The starting design was a helical minibinder of 69 residues, modelled with its first two helices lying against a bacterial CheW-like domain-containing protein.

Target sequence, possibly one domain of that protein: MSKFVVFEIEGSRYAVGIDKIQRIEPYSPDKNISAGNDADAREEISLVNFSPSRKLLEQTPEKINILYLDIGGKTYAMPVPRKLDIAEIEKLSQNPLLRKISIYFEKVGLVQDKPVLVLDIEGLSRS

Starting binder sequence: NDAGLTPAERFDKMTQQVILHATVMVFRETGDKEFLRGRIKDTREYAKKNGSKSAAAVAEKYKRVLKAN

Backbone model:
């Protein structure tokens, strides 16, 4: 069974497959996420273009983790809340209406009988 | 409400609510009214094809969002 990191932003639940995540680190506002002279990053690290996630950076840094995602050989950073669950998602479904909304959303499913939206990480990188 | 819904209808209702919230989020970010008009059409077609009362209700909610903007 595939496992996901599940988190909530403004009442909506989102999921990212664990297989897409390189690492998770607390947000440090002292370090740039973008390309720079970071000791561990000689290549550019881009912030994912997912508005609910980006807006978290305007909040208290102590409540934010960064997911580092490997997409097509590039590393992307995705701000998420500090409260994260690891879960299997039941009844994963690719609804035709979901695919036509945007490139961000892939599937919908259930965790403990509550809905969760699985993010299309590849879609997030193309913005 | 969920009273009298089969498990499949309950799952469809939950799915359509997630889709509603995601669609409105995209619309609010872009301001693209033609996107929302297309969503109304597609959602009604889906509702008819699949017998989804939940999707039909969602299409009507999109109309109200469109009129409010």
């Amino acid at each position: 069974m595939s496992k996901f990191v599940v988190f909530e932003i403004e009442g909506s639940r989102y999921a990212v497959g664990i297989d897409k995540i390189q690492r998770i680190e607390p947000y440090s506002p002292d370090k740039n996420i973008s390309a720079g002279n970071d000791a561990d990053a000689r290549e550019e690290i881009s912030l994912v273009n997912f508005s609910p996630s980006r807006k978290l950076l305007e909040q208290t840094p102590e409540k934010i983790n960064i997911l580092y995602l490997d997409i097509g050989g590039k590393t992307y950073a995705m701000p998420v809340p500090r409260k994260l669950d690891i879960a299997e998602i039941e009844k994963l479904s690719q609804n035709p209406l979901l695919r036509k909304i945007s490139i961000y959303f892939e599937k919908v499913g259930l965790v403990q009988d509550k809905p969760v939206l699985v993010l299309d990480i590849e879609g997030l990188s193309r913005s | 409400n969920d009273a009298g819904l089969t498990p499949a209808e309950r799952f469809d209702k939950m799915t359509q609510q997630v889709i509603l919230h995601a669609t409105v989020m995209v619309f609010r970010e872009t301001g693209d009214k033609e996107f929302l008009r297309g969503r109304i059409k597609d959602t009604r077609e889906y509702a008819k094809k699949n017998g989804s009362k939940s999707a039909a209700a969602v299409a009507e909610k999109y109309k109200r969002v469109l009129k409010a903007n």

Along binder helix 1, Phe11 rested against target Lys91 and Leu110, Thr15 against target Asn95, and Val18 against target Pro115 and Leu117. Binder Ile19 sat among target Asn95, Leu97, Leu98 and Ile101, while binder Ala22, Met25 and Val26 covered a patch formed by target Pro52, Ile101 and Phe105. From helix 2, Phe35, Arg39, Asp42 and Tyr46 met the target stretch from Asn95 to Ile101.

All structures, and whether each change helped or hindered binding, were computed predictions that no measurement confirmed. Each variant was made from the best design so far, called the reference, and compared with it. Mutations always refer to the binder.

Thr23Phe+Thr43Tyr was predicted to impair binding. The two threonines had only grazed target Ile101 and Leu97, respectively, and with aromatic rings in their place the binder could not be positioned reliably. The rings may have been too bulky, although neither mutation was tested alone.

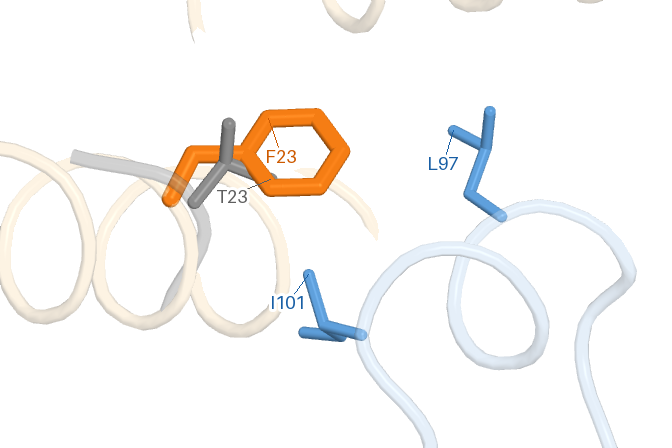
Thr23Phe beside target Leu97 and Ile101, with the old side chain in gray, the new one in orange and target residues in blue. Here and below, any dashes link polar atoms that lie close in one sampled model; only those that persist from model to model count as bonds in the text.

Ala8Asp+His21Lys strengthened the modelled interaction and became the reference. Neither original residue had made a lasting contact with the target. Binder Lys21 now donated a hydrogen bond to the backbone of target Gly11, in a loop, and binder Asp8 lightly touched target Lys91. The reach of lysine and the pairing of opposite charges could both have helped, but their shares could not be separated.

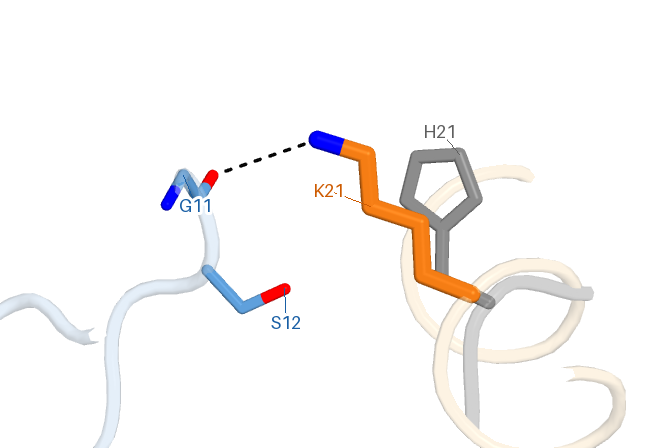
His21Lys with target Gly11 and Ser12.

With Phe11Tyr, the modelled interaction got weaker. The phenylalanine had lain against target Lys91, Ser93 and Leu110. Tyrosine kept much of that packing and added hydrogen bonds to target Ser93 and the backbone of Lys91 and Val108, while binder Glu29 gained a salt bridge to target Lys55. These gains did not explain the result; possibly the new bonds failed to repay the cost of stripping water from the hydroxyl.

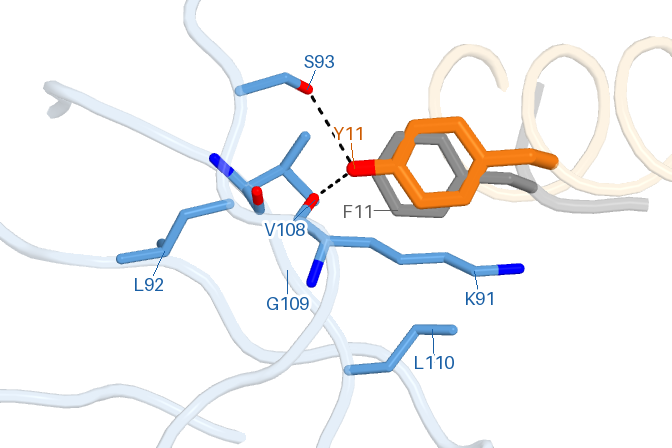
Phe11Tyr among target Lys91, Ser93, Val108 and Leu110.

Pro7Ile was predicted to impair binding. Both residues, near the start of helix 1, made only glancing contact with target Lys91, so the interface offered no explanation. Proline often suits the first turn of a helix, and its value here may have been structural.

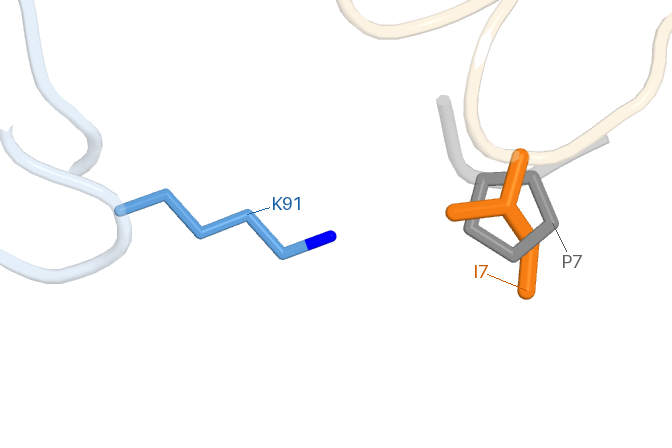
Pro7Ile near target Lys91.

Ile19Gly made the modelled interaction much weaker. Isoleucine had filled the space between target Asn95, Leu97, Leu98 and Ile101, whereas glycine scarcely reached the last two, and binder Val26 also lost its contact with target Ile101. Removing the side chain probably left a gap in the hydrophobic centre of the interface, and the flexibility of glycine may also have loosened the helix.

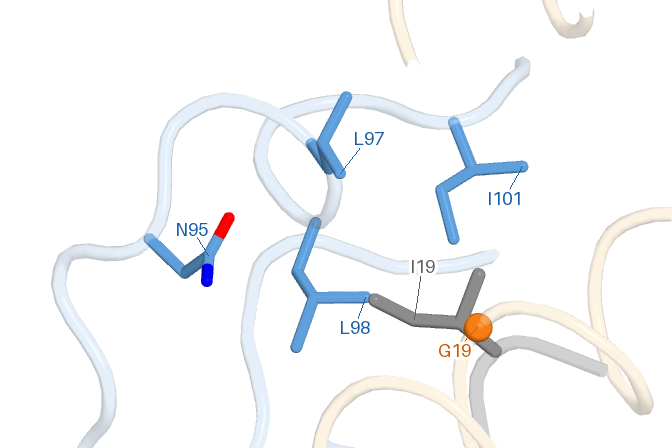
Ile19Gly with target Asn95, Leu97, Leu98 and Ile101.

Val26Pro weakened predicted binding. Valine had rested on target Ile101, which proline only brushed, and nearby binder Glu29 exchanged a hydrogen bond to target Ser51 for a salt bridge to target Lys55. Proline lacks the amide hydrogen needed this far into a helix, so local distortion may have compounded the loss of packing.

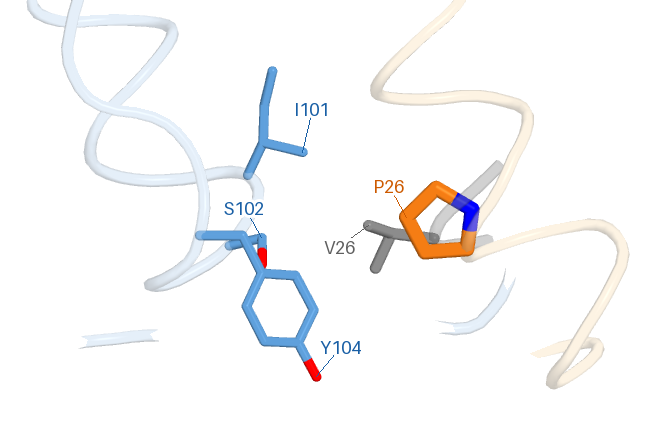
Val26Pro beside target Ile101, Ser102 and Tyr104.

Asp42Leu left predicted binding about the same and was not retained. Aspartate had formed a salt bridge with target Lys100; leucine gave this up and made only marginal contact with target Leu97. The bridge therefore seemed to contribute little net benefit, as is common for charge pairs that must compete with water.

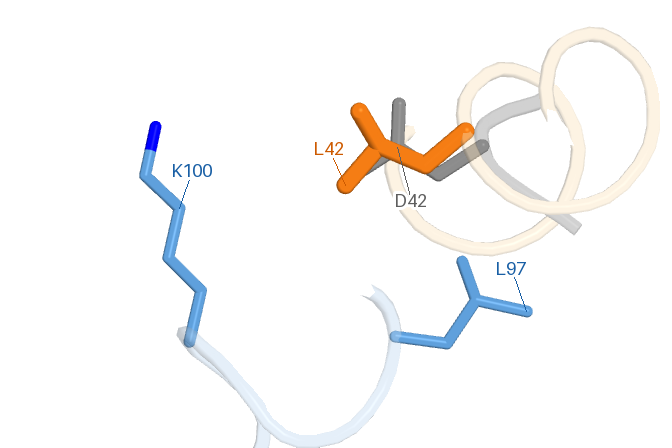
Asp42Leu with target Leu97 and Lys100.

Glu29Ile+Phe35Met was predicted to impair binding severely. In the reference, binder Glu29 had hydrogen-bonded to target Ser51 and binder Phe35 had leaned on target Ile101. The variant yielded no dependable bound arrangement, so its contacts could not be read. Loss of the polar group, the rigid ring or both may have been responsible.

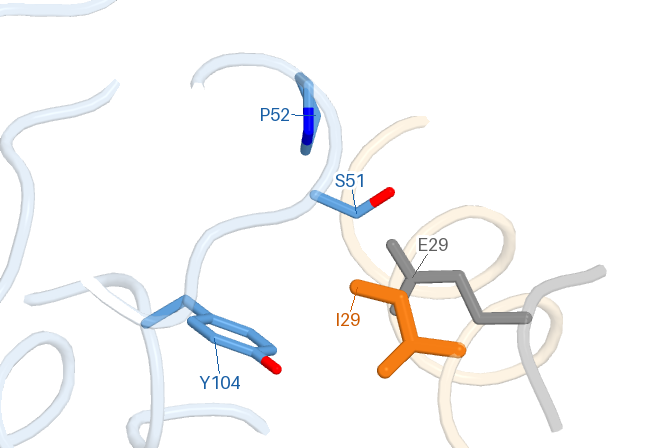
Glu29Ile near target Ser51, Pro52 and Tyr104.

Arg39His was predicted to improve binding and was carried forward. Arginine had contacted target Leu97 and hydrogen-bonded to its backbone. Histidine lost that bond but lay against both Leu97 and Ile101 of the target, and binder Thr43 also settled onto Leu97. A compact ring apparently suited this nonpolar surface better than a long, charged side chain.

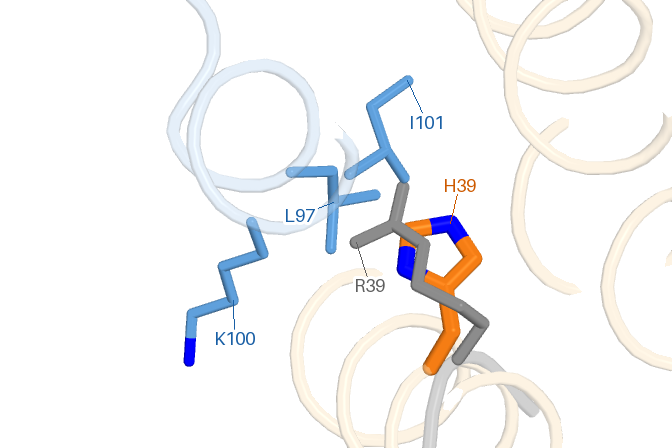
Arg39His with target Leu97, Lys100 and Ile101.

The modelled interaction became far weaker with Thr15Gln. Threonine had simply sat against target Asn95, whereas glutamine hydrogen-bonded to target Ser93 and Asn95 and touched target Val108. The contacts alone did not account for so large a loss. One possibility is that the longer side chain fitted only with strain where the helix ran close to the target.

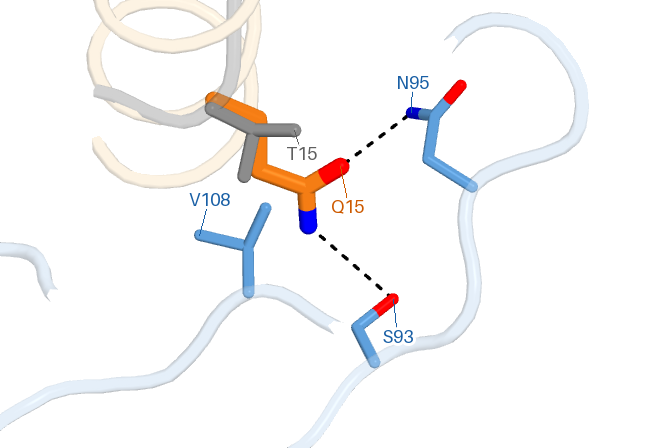
Thr15Gln among target Ser93, Asn95 and Val108.

With Ala22Asn, the modelled interaction got stronger, and the mutation joined the reference. Asparagine preserved the contact that alanine had made with target Phe105 and added a hydrogen bond to target Tyr14. Its short amide probably supplied a partner for the tyrosine without disturbing the surrounding packing.

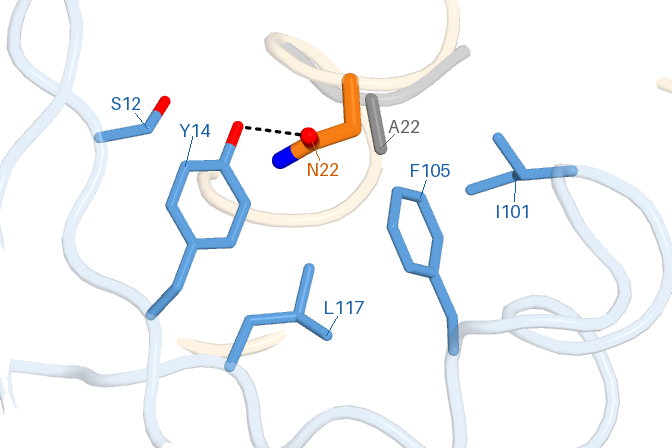
Ala22Asn with target Tyr14, Ile101, Phe105 and Leu117.

His39Arg+Tyr62Leu was predicted to impair binding. The restored arginine regained its hydrogen bond to the backbone of target Leu97 but lost contact with target Ile101, which binder Asn22 now touched. Binder position 62, in helix 3, had no persistent target contact with either side chain. The result agreed with the earlier preference for histidine, although an effect of Tyr62Leu on the fold could not be excluded.

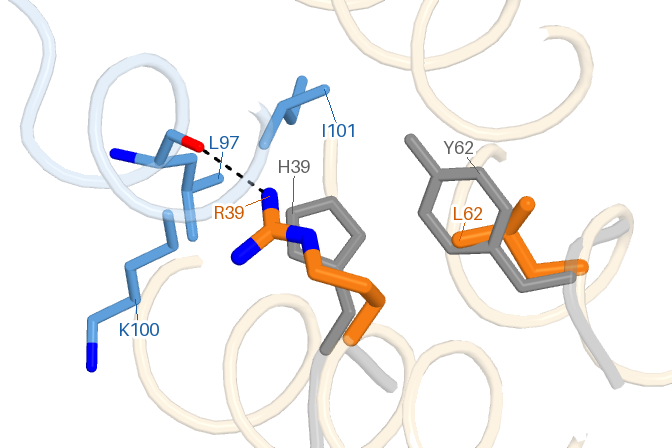
The His39Arg+Tyr62Leu variant, with target Leu97, Lys100 and Ile101.

Glu34Asp made no appreciable difference to predicted binding, and the reference was kept. Neither acid engaged the target steadily from this helix 2 position, so shortening the side chain while preserving its charge presumably altered little.

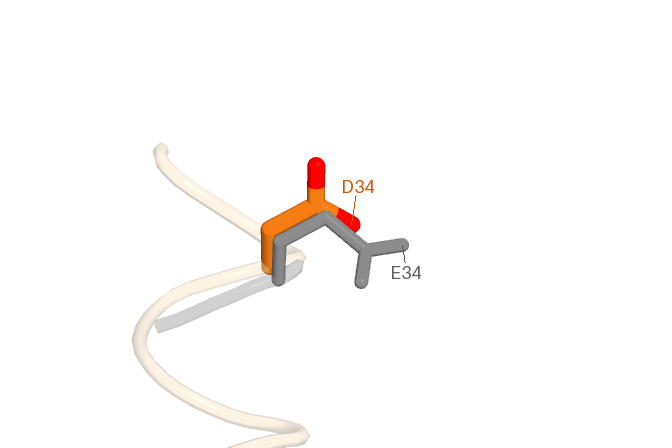
Glu34Asp, with no target residue close enough to be drawn.

His39Arg+Lys67Ala weakened the modelled interaction. Arginine again bonded to the backbone of target Leu97 and gave up target Ile101, while binder position 67 in helix 3 stayed out of the interface. Since the reversion had now fared worse alongside two different mutations, the loss of histidine was the likeliest common cause.

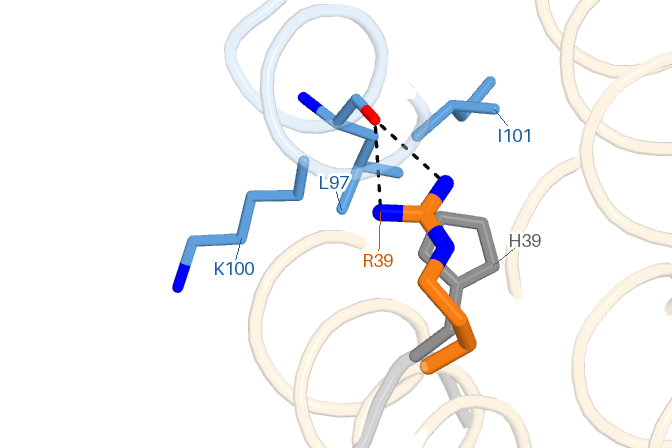
His39Arg beside target Leu97, Lys100 and Ile101.

Predicted binding was impaired by Asn22Val. Valine contacted target Ile101 as well as Phe105, but could not hydrogen-bond to target Tyr14. Extra nonpolar contact thus appeared to be worth less at this site than a well-placed polar group.

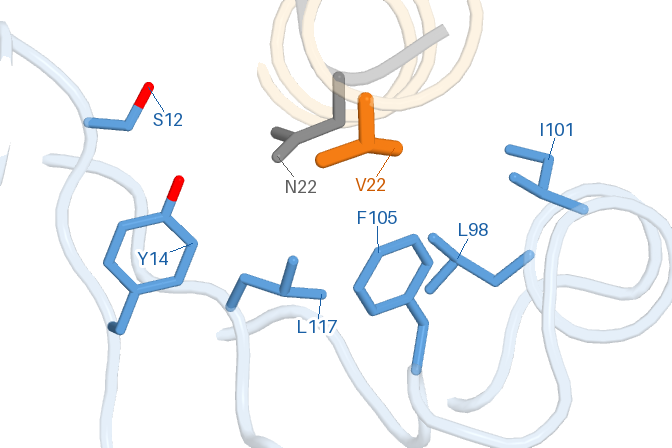
Asn22Val among target Tyr14, Leu98, Ile101 and Phe105.

Asn22Ala+Arg64Ala gave a weaker modelled interaction. Binder Ala22 remained against target Phe105 without the bond to target Tyr14, and binder position 64 in helix 3 made no stable contact before or after. Elsewhere, binder Met14 gained contact with target Leu110 and binder Phe11 lost target Gly109. The missing hydrogen bond fitted the other results at position 22, though Arg64Ala may have contributed.

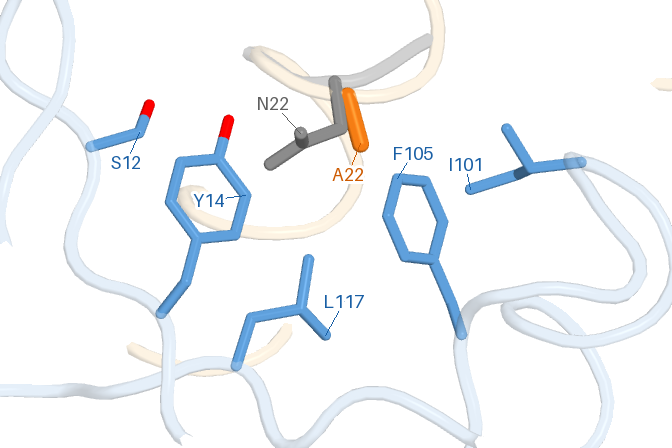
Asn22Ala with target Tyr14, Ile101, Phe105 and Leu117.

Lys41Ala left the modelled interaction essentially unchanged and was not adopted. Neither residue had a regular partner on the target, and alanine is generally well tolerated in helices, which would explain the indifference of this helix 2 site.

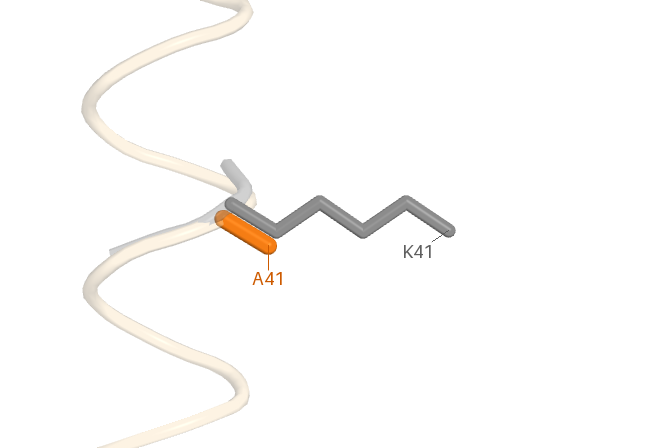
Lys41Ala, with no target residue near enough to be shown.

Gln16Leu+Asp42Met was predicted to impair binding greatly. Binder Gln16 had skimmed target Asn95 and Leu97, and leucine skimmed only the latter; methionine replaced the salt bridge to target Lys100 with simple packing. Binder Phe11 lost target Val108 and Gly109, and binder His39 lost target Leu97, while binder Asn22 and Val26 gained target Leu117 and Tyr104, respectively. Such scattered changes suggested that the binder had shifted. Because Asp42Leu had been tolerated, the broken salt bridge alone was an unlikely cause, and neither mutation could be singled out.

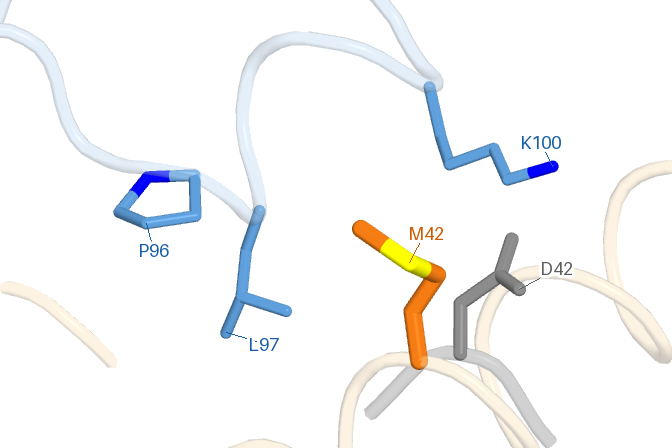
Asp42Met near target Pro96, Leu97 and Lys100.

With Phe35Lys+Tyr46Phe, the modelled interaction got weaker. Binder Lys35 stayed against target Ile101 and hydrogen-bonded to its backbone, and binder Thr23 gained contact with the same residue. Binder Phe46 still covered target Asn95, Pro96 and Leu97 but lacked the tyrosine's hydrogen bond to Asn95. That loss, the placement of a charge beside a hydrophobic patch, or both could have outweighed the gains.

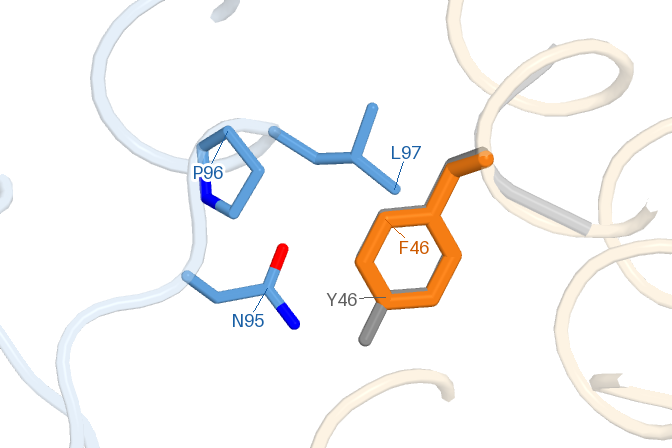
Tyr46Phe with target Asn95, Pro96 and Leu97.

The best design overall was Ala8Asp+His21Lys+Ala22Asn+Arg39His. It was predicted to bind far better than the starting design, and its interface was modelled with confidence.

Final binder sequence: NDAGLTPDERFDKMTQQVILKNTVMVFRETGDKEFLRGHIKDTREYAKKNGSKSAAAVAEKYKRVLKAN

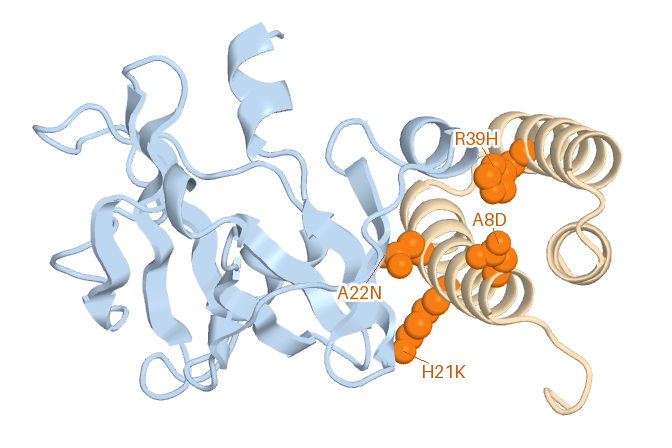
The whole final complex, with the target in pale blue, the binder in pale orange and the side chains that differ from the start as orange spheres.

Taken together, the predictions favored a binder that covered target Leu97, Leu98 and Ile101 with closely fitting side chains: branched hydrophobic residues at binder positions 19 and 26, and histidine rather than arginine at 39. Further along the interface, they preferred phenylalanine to tyrosine at binder position 11 and the small threonine to glutamine at 15. Binder Val18 and Met25 added nonpolar contacts but were never varied.

The clearest polar preference was for binder Asn22, within reach of target Tyr14. Support for binder Lys21 (with Asp8), Glu29 and Tyr46, bonded respectively to target Gly11, Ser51 and Asn95, came only from paired mutations, as did that for binder Phe35. The salt bridge from binder Asp42 appeared dispensable, and binder positions 34 and 41 tolerated the changes tried. The predictions disfavored glycine at binder position 19, proline at 26, isoleucine in place of Pro7, and large rings at 23 and 43 together. They also gave no general reward for additional hydrogen bonds, which seemed to help only where the new side chain suited the existing fit.